Scientist: The site on this thioredoxin family protein from Croceimicrobium mixes nonpolar side chains, exposed loop backbone and charged groups. How can a minibinder cover the greasy parts while satisfying the polar ones?

The target is: METLEFWYFYQDDCGICHALWPKVEQLLQNKFPHIKVQRLDARQHRELAGQHRMLAVPGLLFFVEGREHFRANGLVTMSELEAKLSPAYEAYFGDLNN

The starting binder is: NNLAVVEREVVDGDYLIEWELEYYEDDDLLTSGELSIYRNGDDEPVFQIFFLPGVSLDDALAEIEDTVEETLEKLRAAQ

Predicted starting complex, target first:
Amino acid sequence: METLEFWYFYQDDCGICHALWPKVEQLLQNKFPHIKVQRLDARQHRELAGQHRMLAVPGLLFFVEGREHFRANGLVTMSELEAKLSPAYEAYFGDLNN
Amino acid sequence: NNLAVVEREVVDGDYLIEWELEYYEDDDLLTSGELSIYRNGDDEPVFQIFFLPGVSLDDALAEIEDTVEETLEKLRAAQ
Repeated sequence: METLEFWYFYQDDCGICHALWPKVEQLLQNKFPHIKVQRLDARQHRELAGQHRMLAVPGLLFFVEGREHFRANGLVTMSELEAKLSPAYEAYFGDLNN
Repeated sequence: NNLAVVEREVVDGDYLIEWELEYYEDDDLLTSGELSIYRNGDDEPVFQIFFLPGVSLDDALAEIEDTVEETLEKLRAAQ
């Protein structure tokens, strides 16, 4: 697993999963380009979802050095995500902006 | 492998909470499930999740209770 990794669990019949994703993707691409991002179909990754106690979709997980640092459901705002991701991102990639 | 459904509709202040779980009676494992919360009068939910197949009925029911409580608290705090 990469140093910073973000997982987005979804299902094809989950409308809110599809509606929320573009906002999450845009935030990650624009402000956190060095975070490895995985968009995971929960039906095709049932063992992985179970290992992380993911019971429902959408499910958002953020890992730092392979350890879960933050999780969220569909109520998360982009401001909240940014606030949660920024400290770790700055710690690992802040020097690249020099 | 008989399918059963349990569902509930509850009004809590300005919010309508609806959920439905479909499961196999033999082992109480879900085939599908949905929790939706609507603001009064709205046709679109302000919160929604879909339960994964294979989740136990008891786990889904406990998660619904916790999720509704947390979600309503968050929605009301944002008012």

Colleague: The binder meets the site with its fourth strand, the following loop and a helix. The structures and binding effects are all predictions, so they may be mistaken. Each candidate is compared with the parent, the best design so far.

Scientist: Binder F47, on the strand, rests against target N73 and L75. What does F47→Y do?

Colleague: The predicted effect is positive, and this becomes the parent. Tyrosine contacts target N73 and G74 and hydrogen-bonds to the N73 backbone. That bond probably outweighs the contacts that binder T71 and K74 lose with target L75.

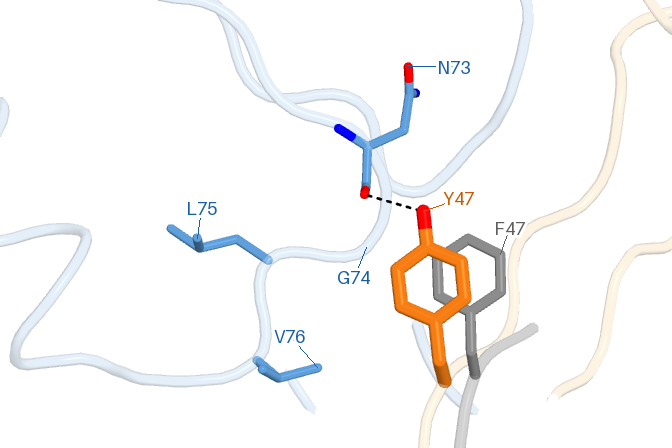
F47→Y near target N73, G74 and L75, with the old side chain gray, the new one orange and target residues blue. In every panel, a dashed line is a polar contact in that particular model; some don't hold up in repeat predictions, and the text doesn't count them.

Scientist: Binder F50, also on the strand, touches target C14 and makes a backbone hydrogen bond with target V57. What about F50→H?

Colleague: It ranks worse. Histidine keeps both interactions, so the cost may come from placing a more polar ring against the cysteine.

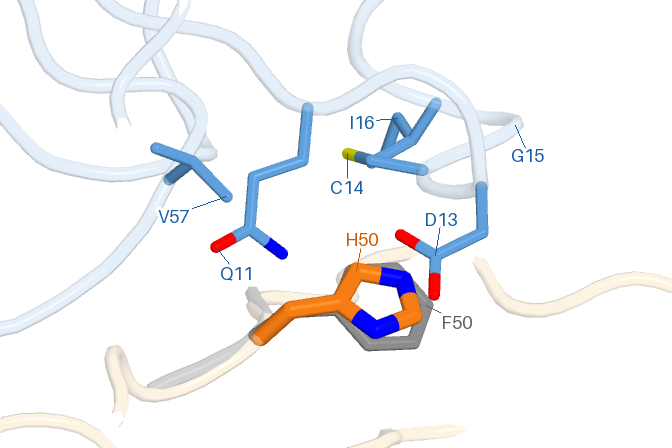
F50→H beside target C14, I16 and V57.

Scientist: Next door, binder F51 lies on target L55 and A56. How does F51→W fare?

Colleague: It is a far poorer predicted binder. Tryptophan reaches the same residues, but binder L52 loses touch with target M54 and A56. The larger ring may push the adjoining loop out of place.

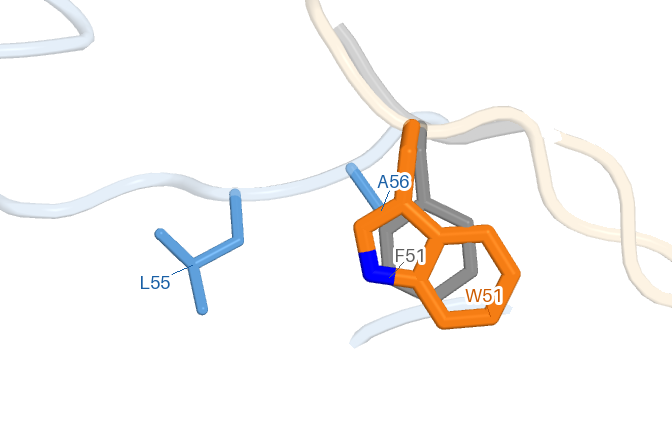
F51→W with target L55 and A56.

Scientist: In that loop, binder P53 only grazes target Q11 and R46. And P53→E?

Colleague: The modelled interaction gets stronger, so the mutation joins F47→Y in the parent. Glutamate lies against target R46 and forms a salt bridge with it, probably exploiting a positive charge that proline cannot pair with.

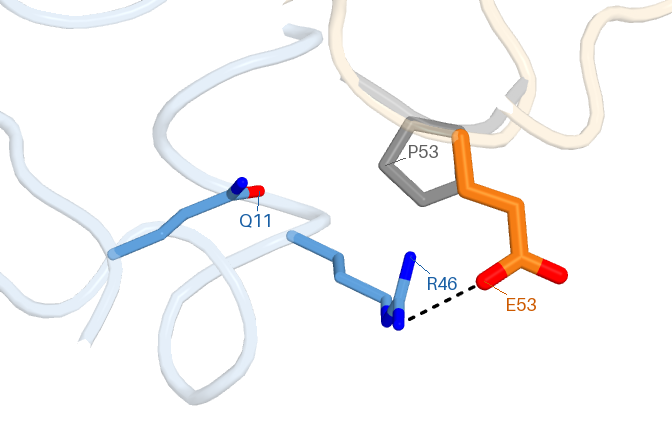
P53→E near target Q11 and R46.

Scientist: Binder V55, further along the loop, contacts target L55. What happens with V55→K?

Colleague: It is predicted to diminish binding sharply. Lysine still touches target L55 and adds a hydrogen bond to the target M54 backbone, while binder D59 also meets that leucine. These gains don't explain the drop, though a compact nonpolar group may suit the spot better than a long charged one.

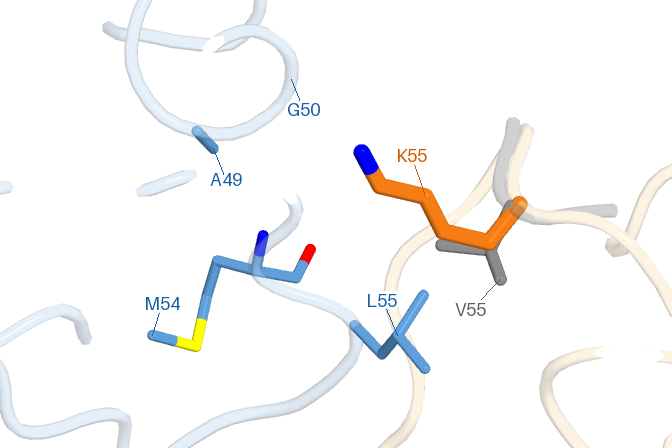
V55→K beside target M54 and L55.

Scientist: Back on the strand, binder I49 sits against target A56 and N73. What does I49→A give?

Colleague: A poorer predicted binder. Alanine hardly reaches the target. Binder Q48 and F50 gain contact with target I16, and Q48 makes a backbone hydrogen bond with target L75, but apparently this cannot replace the isoleucine's packing.

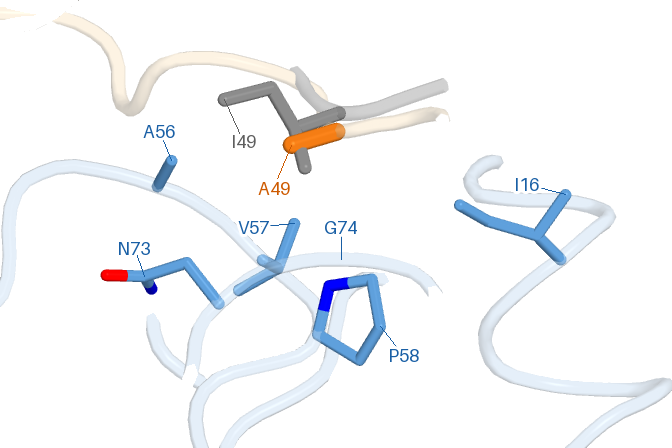
I49→A among target A56, V57, N73 and G74.

Scientist: Suppose binder F50, with its contacts to target C14 and V57, takes on a charge through F50→E?

Colleague: The predicted effect is negative. Both interactions survive, but the carboxylate lands close to target D13. Repulsion may add to the cost of losing a nonpolar ring.

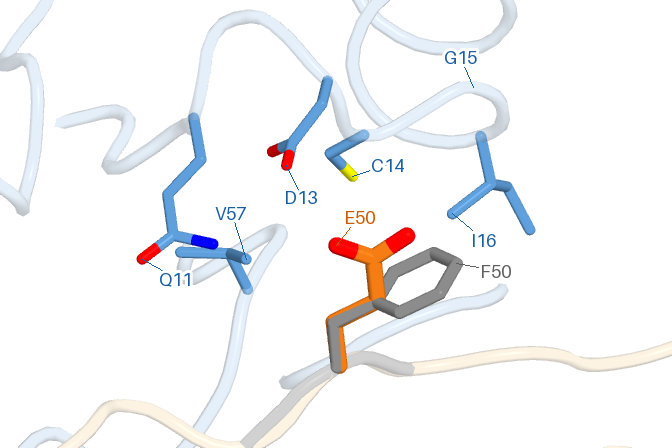
F50→E near target D13, C14 and V57.

Scientist: Binder D59, in the helix, just brushes target L55. What about D59→W?

Colleague: It ranks much worse. Tryptophan does settle against target L55, so the contacts offer no clear explanation. Losing the aspartate's charge or accommodating so much bulk could be responsible.

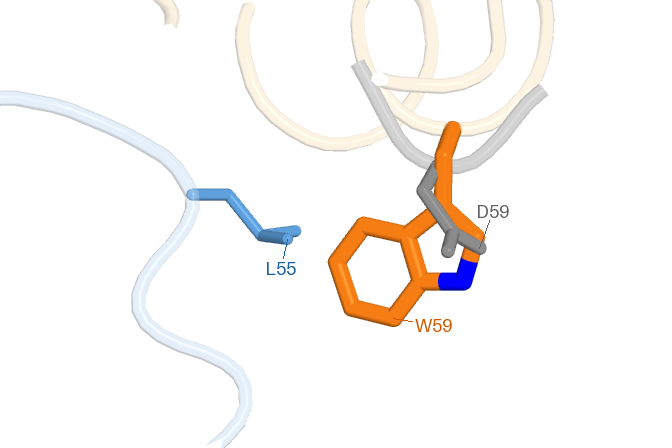
D59→W beside target L55.

Scientist: Binder F50 still meets target C14 and V57. How does F50→H do now that the parent carries E53?

Colleague: The modelled interaction gets weaker here too. Histidine again preserves the packing and backbone bond, suggesting that the preference for phenylalanine holds with or without the loop's salt bridge.

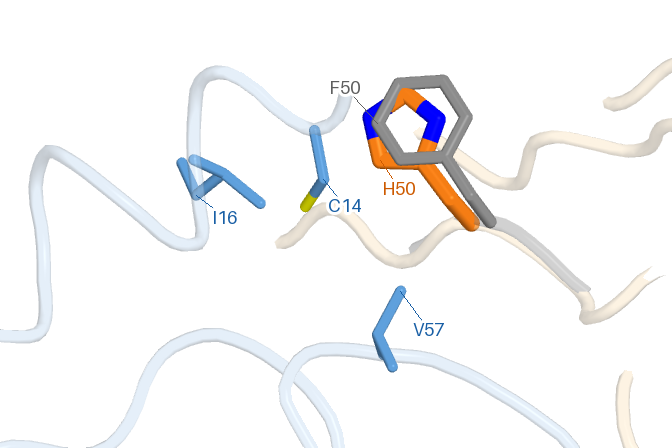
F50→H with target C14, I16 and V57.

Scientist: What if binder I49, against target A56 and N73, grows through I49→F?

Colleague: That is predicted to diminish binding. The ring adds target G74 to those contacts, and binder Q48 and F50 reach target I16, but binder F51 comes off target A56. Since alanine also ranks worse, the position seems to favor an intermediate size.

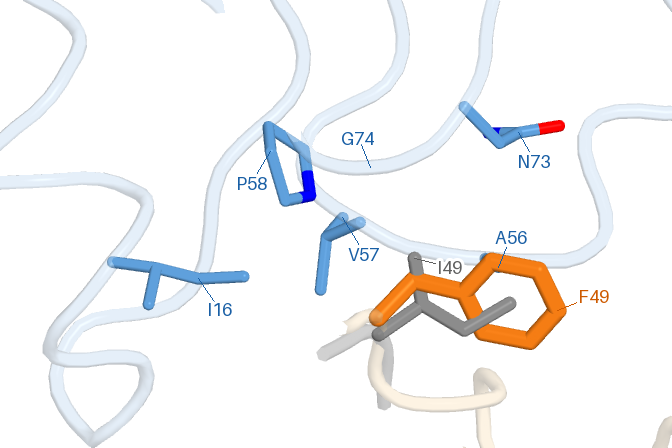
I49→F among target A56, N73 and G74.

Scientist: And D59→Y, at the binder helix position that skims target L55?

Colleague: It is a poorer predicted binder. Tyrosine makes only the same marginal contact. Like tryptophan, it removes a negative charge, and the ring seemingly offers too little in return.

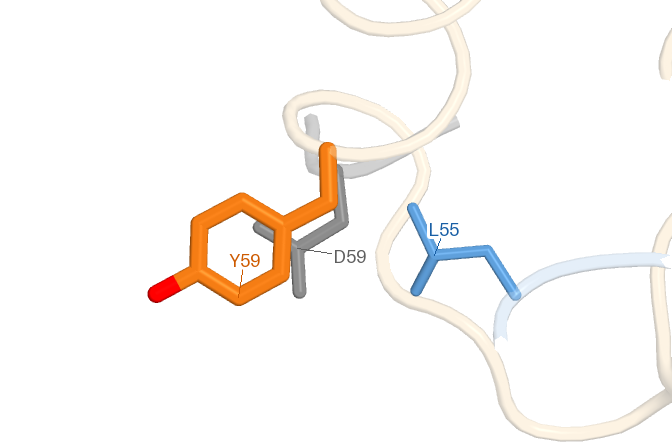
D59→Y near target L55.

Scientist: F50→R puts a positive charge where the binder touches target C14 and bonds to V57. What follows?

Colleague: The candidate ranks worse. Arginine retains both interactions, and binder Q48 picks up target I16. With either charge disfavored, the likelier common problem is polarity.

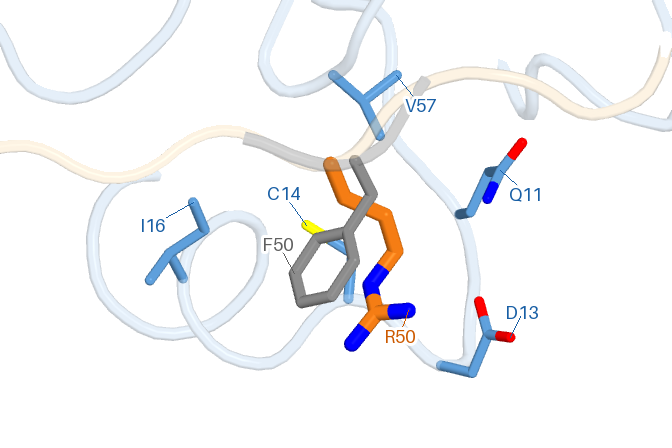
F50→R near target D13, C14, I16 and V57.

Scientist: How about a small side chain at that same contact with target C14 and V57, F50→S?

Colleague: The predicted effect is negative. The backbone bond remains, but serine no longer contacts target C14, and binder F51 loses target L55. The phenyl ring probably supplies nonpolar cover and may help seat the strand.

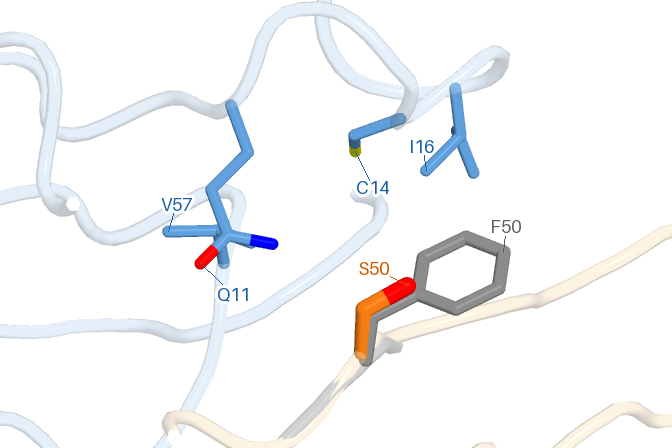
F50→S with target C14, I16 and V57.

Scientist: Binder Q48, on the strand, lies at the fringe of target I16, P58 and G74. What does Q48→L change?

Colleague: Predicted binding is essentially unchanged, so the parent keeps glutamine. Leucine rests on target I16, but that nonpolar contact seems to bring little net benefit.

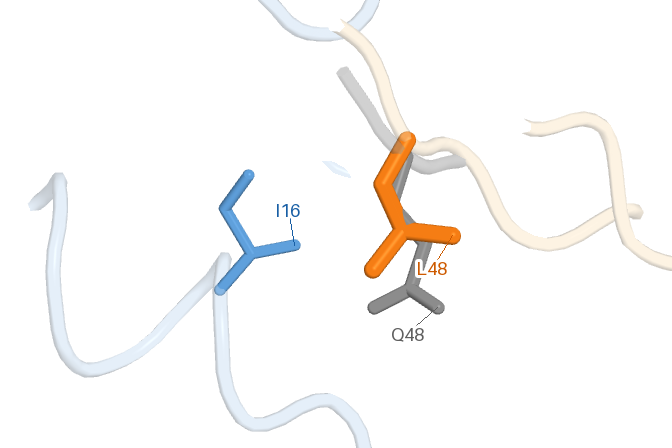
Q48→L beside target I16.

Scientist: Binder L52, in the loop, nestles among target Q11, A42, M54, L55, A56 and V57, with a backbone hydrogen bond to L55. What about L52→D?

Colleague: It ranks far worse, and no reliable bound arrangement emerges, so new contacts cannot be described. A carboxylate would presumably pay heavily to shed water in this largely nonpolar pocket.

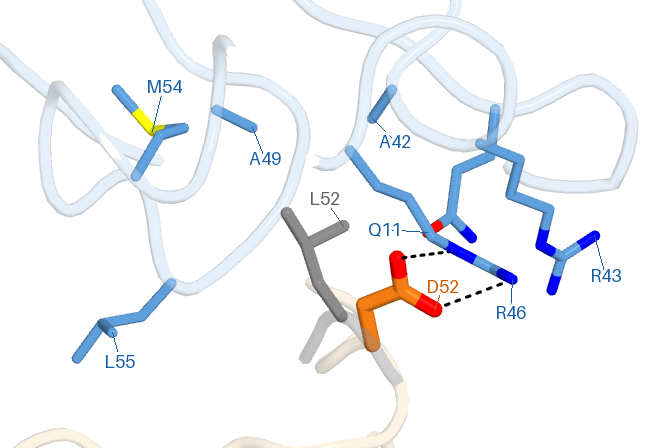
L52→D near target Q11, A42, M54 and L55.

Scientist: And I49→D, where the binder's isoleucine meets target A56 and N73?

Colleague: The modelled interaction gets much weaker. Aspartate keeps only target A56. Binder Y47 loses its hydrogen bond and binder F51 loses target L55, although binder T71 regains target L75. A short, charged side chain here appears to unsettle the strand on both sides.

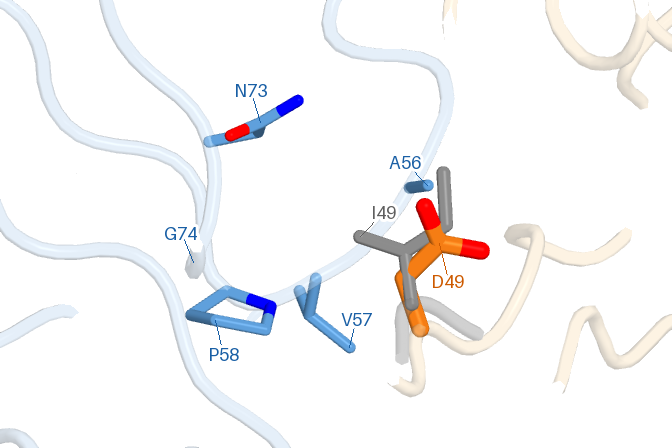
I49→D among target A56, V57, N73 and G74.

Scientist: In the parent, binder Y47 bonds to the target N73 backbone and touches target G74 and L75. What does Y47→N do?

Colleague: It is predicted to boost binding, and the candidate becomes the parent. Asparagine hydrogen-bonds to the target L75 backbone instead, while binder Q48 and F50 gain contact with target I16. Tyrosine and asparagine both offer the backbone a polar partner, and the smaller one may let the strand settle closer.

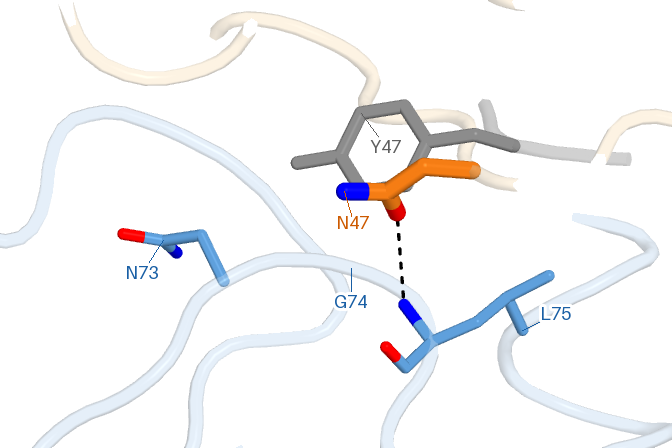
Y47→N beside target N73, G74 and L75.

Scientist: Just before it on the strand, binder V46 scarcely reaches target L75. How does V46→F compare?

Colleague: It is a poorer predicted binder. The ring makes no better contact, while binder F50 loses target I16 and binder L52 loses target Q11. The extra bulk may shift the strand.

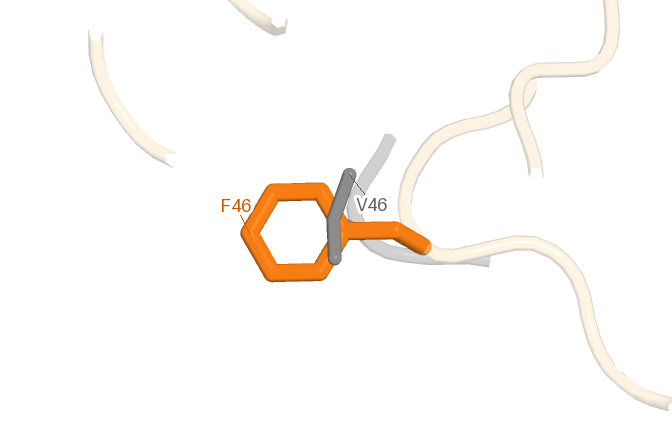
V46→F, with no target residue close enough to be drawn.

Scientist: Binder L52 still fills its pocket, from target Q11 and A42 to the stretch between M54 and V57. What happens with L52→Y?

Colleague: The predicted effect is strongly negative. Tyrosine contacts target A49, M54 and L55 and bonds to the M54 backbone, but the other pocket contacts and the backbone bond to L55 disappear. It is probably too large to sit where leucine does.

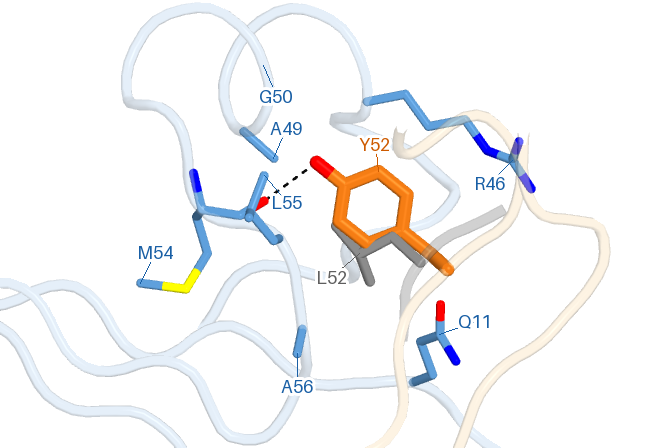
L52→Y among target A49, M54, L55 and A56.

Scientist: Which design comes out best overall?

Colleague: The one with F47→N + P53→E, reached by way of tyrosine at binder position 47. It ranks far better than the start, and its interface is predicted with confidence.

Its sequence is: NNLAVVEREVVDGDYLIEWELEYYEDDDLLTSGELSIYRNGDDEPVNQIFFLEGVSLDDALAEIEDTVEETLEKLRAAQ

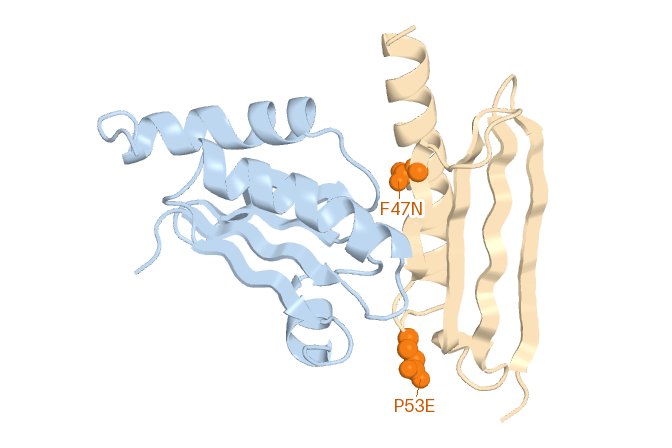
The final complex, with the target pale blue, the binder pale orange and side chains that differ from the start as orange spheres.

Scientist: So what does this target want from a binder?

Colleague: The predictions favor a closely fitted nonpolar center, held by backbone hydrogen bonds from binder F50 to target V57 and from binder L52 to target L55. That means leucine in the pocket at binder position 52, a medium branched side chain at 49, phenylalanine at 50 over target C14 and I16, and phenylalanine and valine at 51 and 55 against target L55.

Around that center, they favor polar groups with specific partners. Binder N47 bonds to the target L75 backbone, and binder E53 pairs with target R46. The final model also has salt bridges from binder D59 to target R53 and from binder K74 to target E80, though their separate contributions are unknown.

They disfavor charge at binder positions 49, 50, 52 and 55, shrinking the side chain at 49, polar replacements at 50, and bulkier aromatics at 46, 49, 51, 52 and 59. An added contact tends not to help when it disturbs the fit of the center.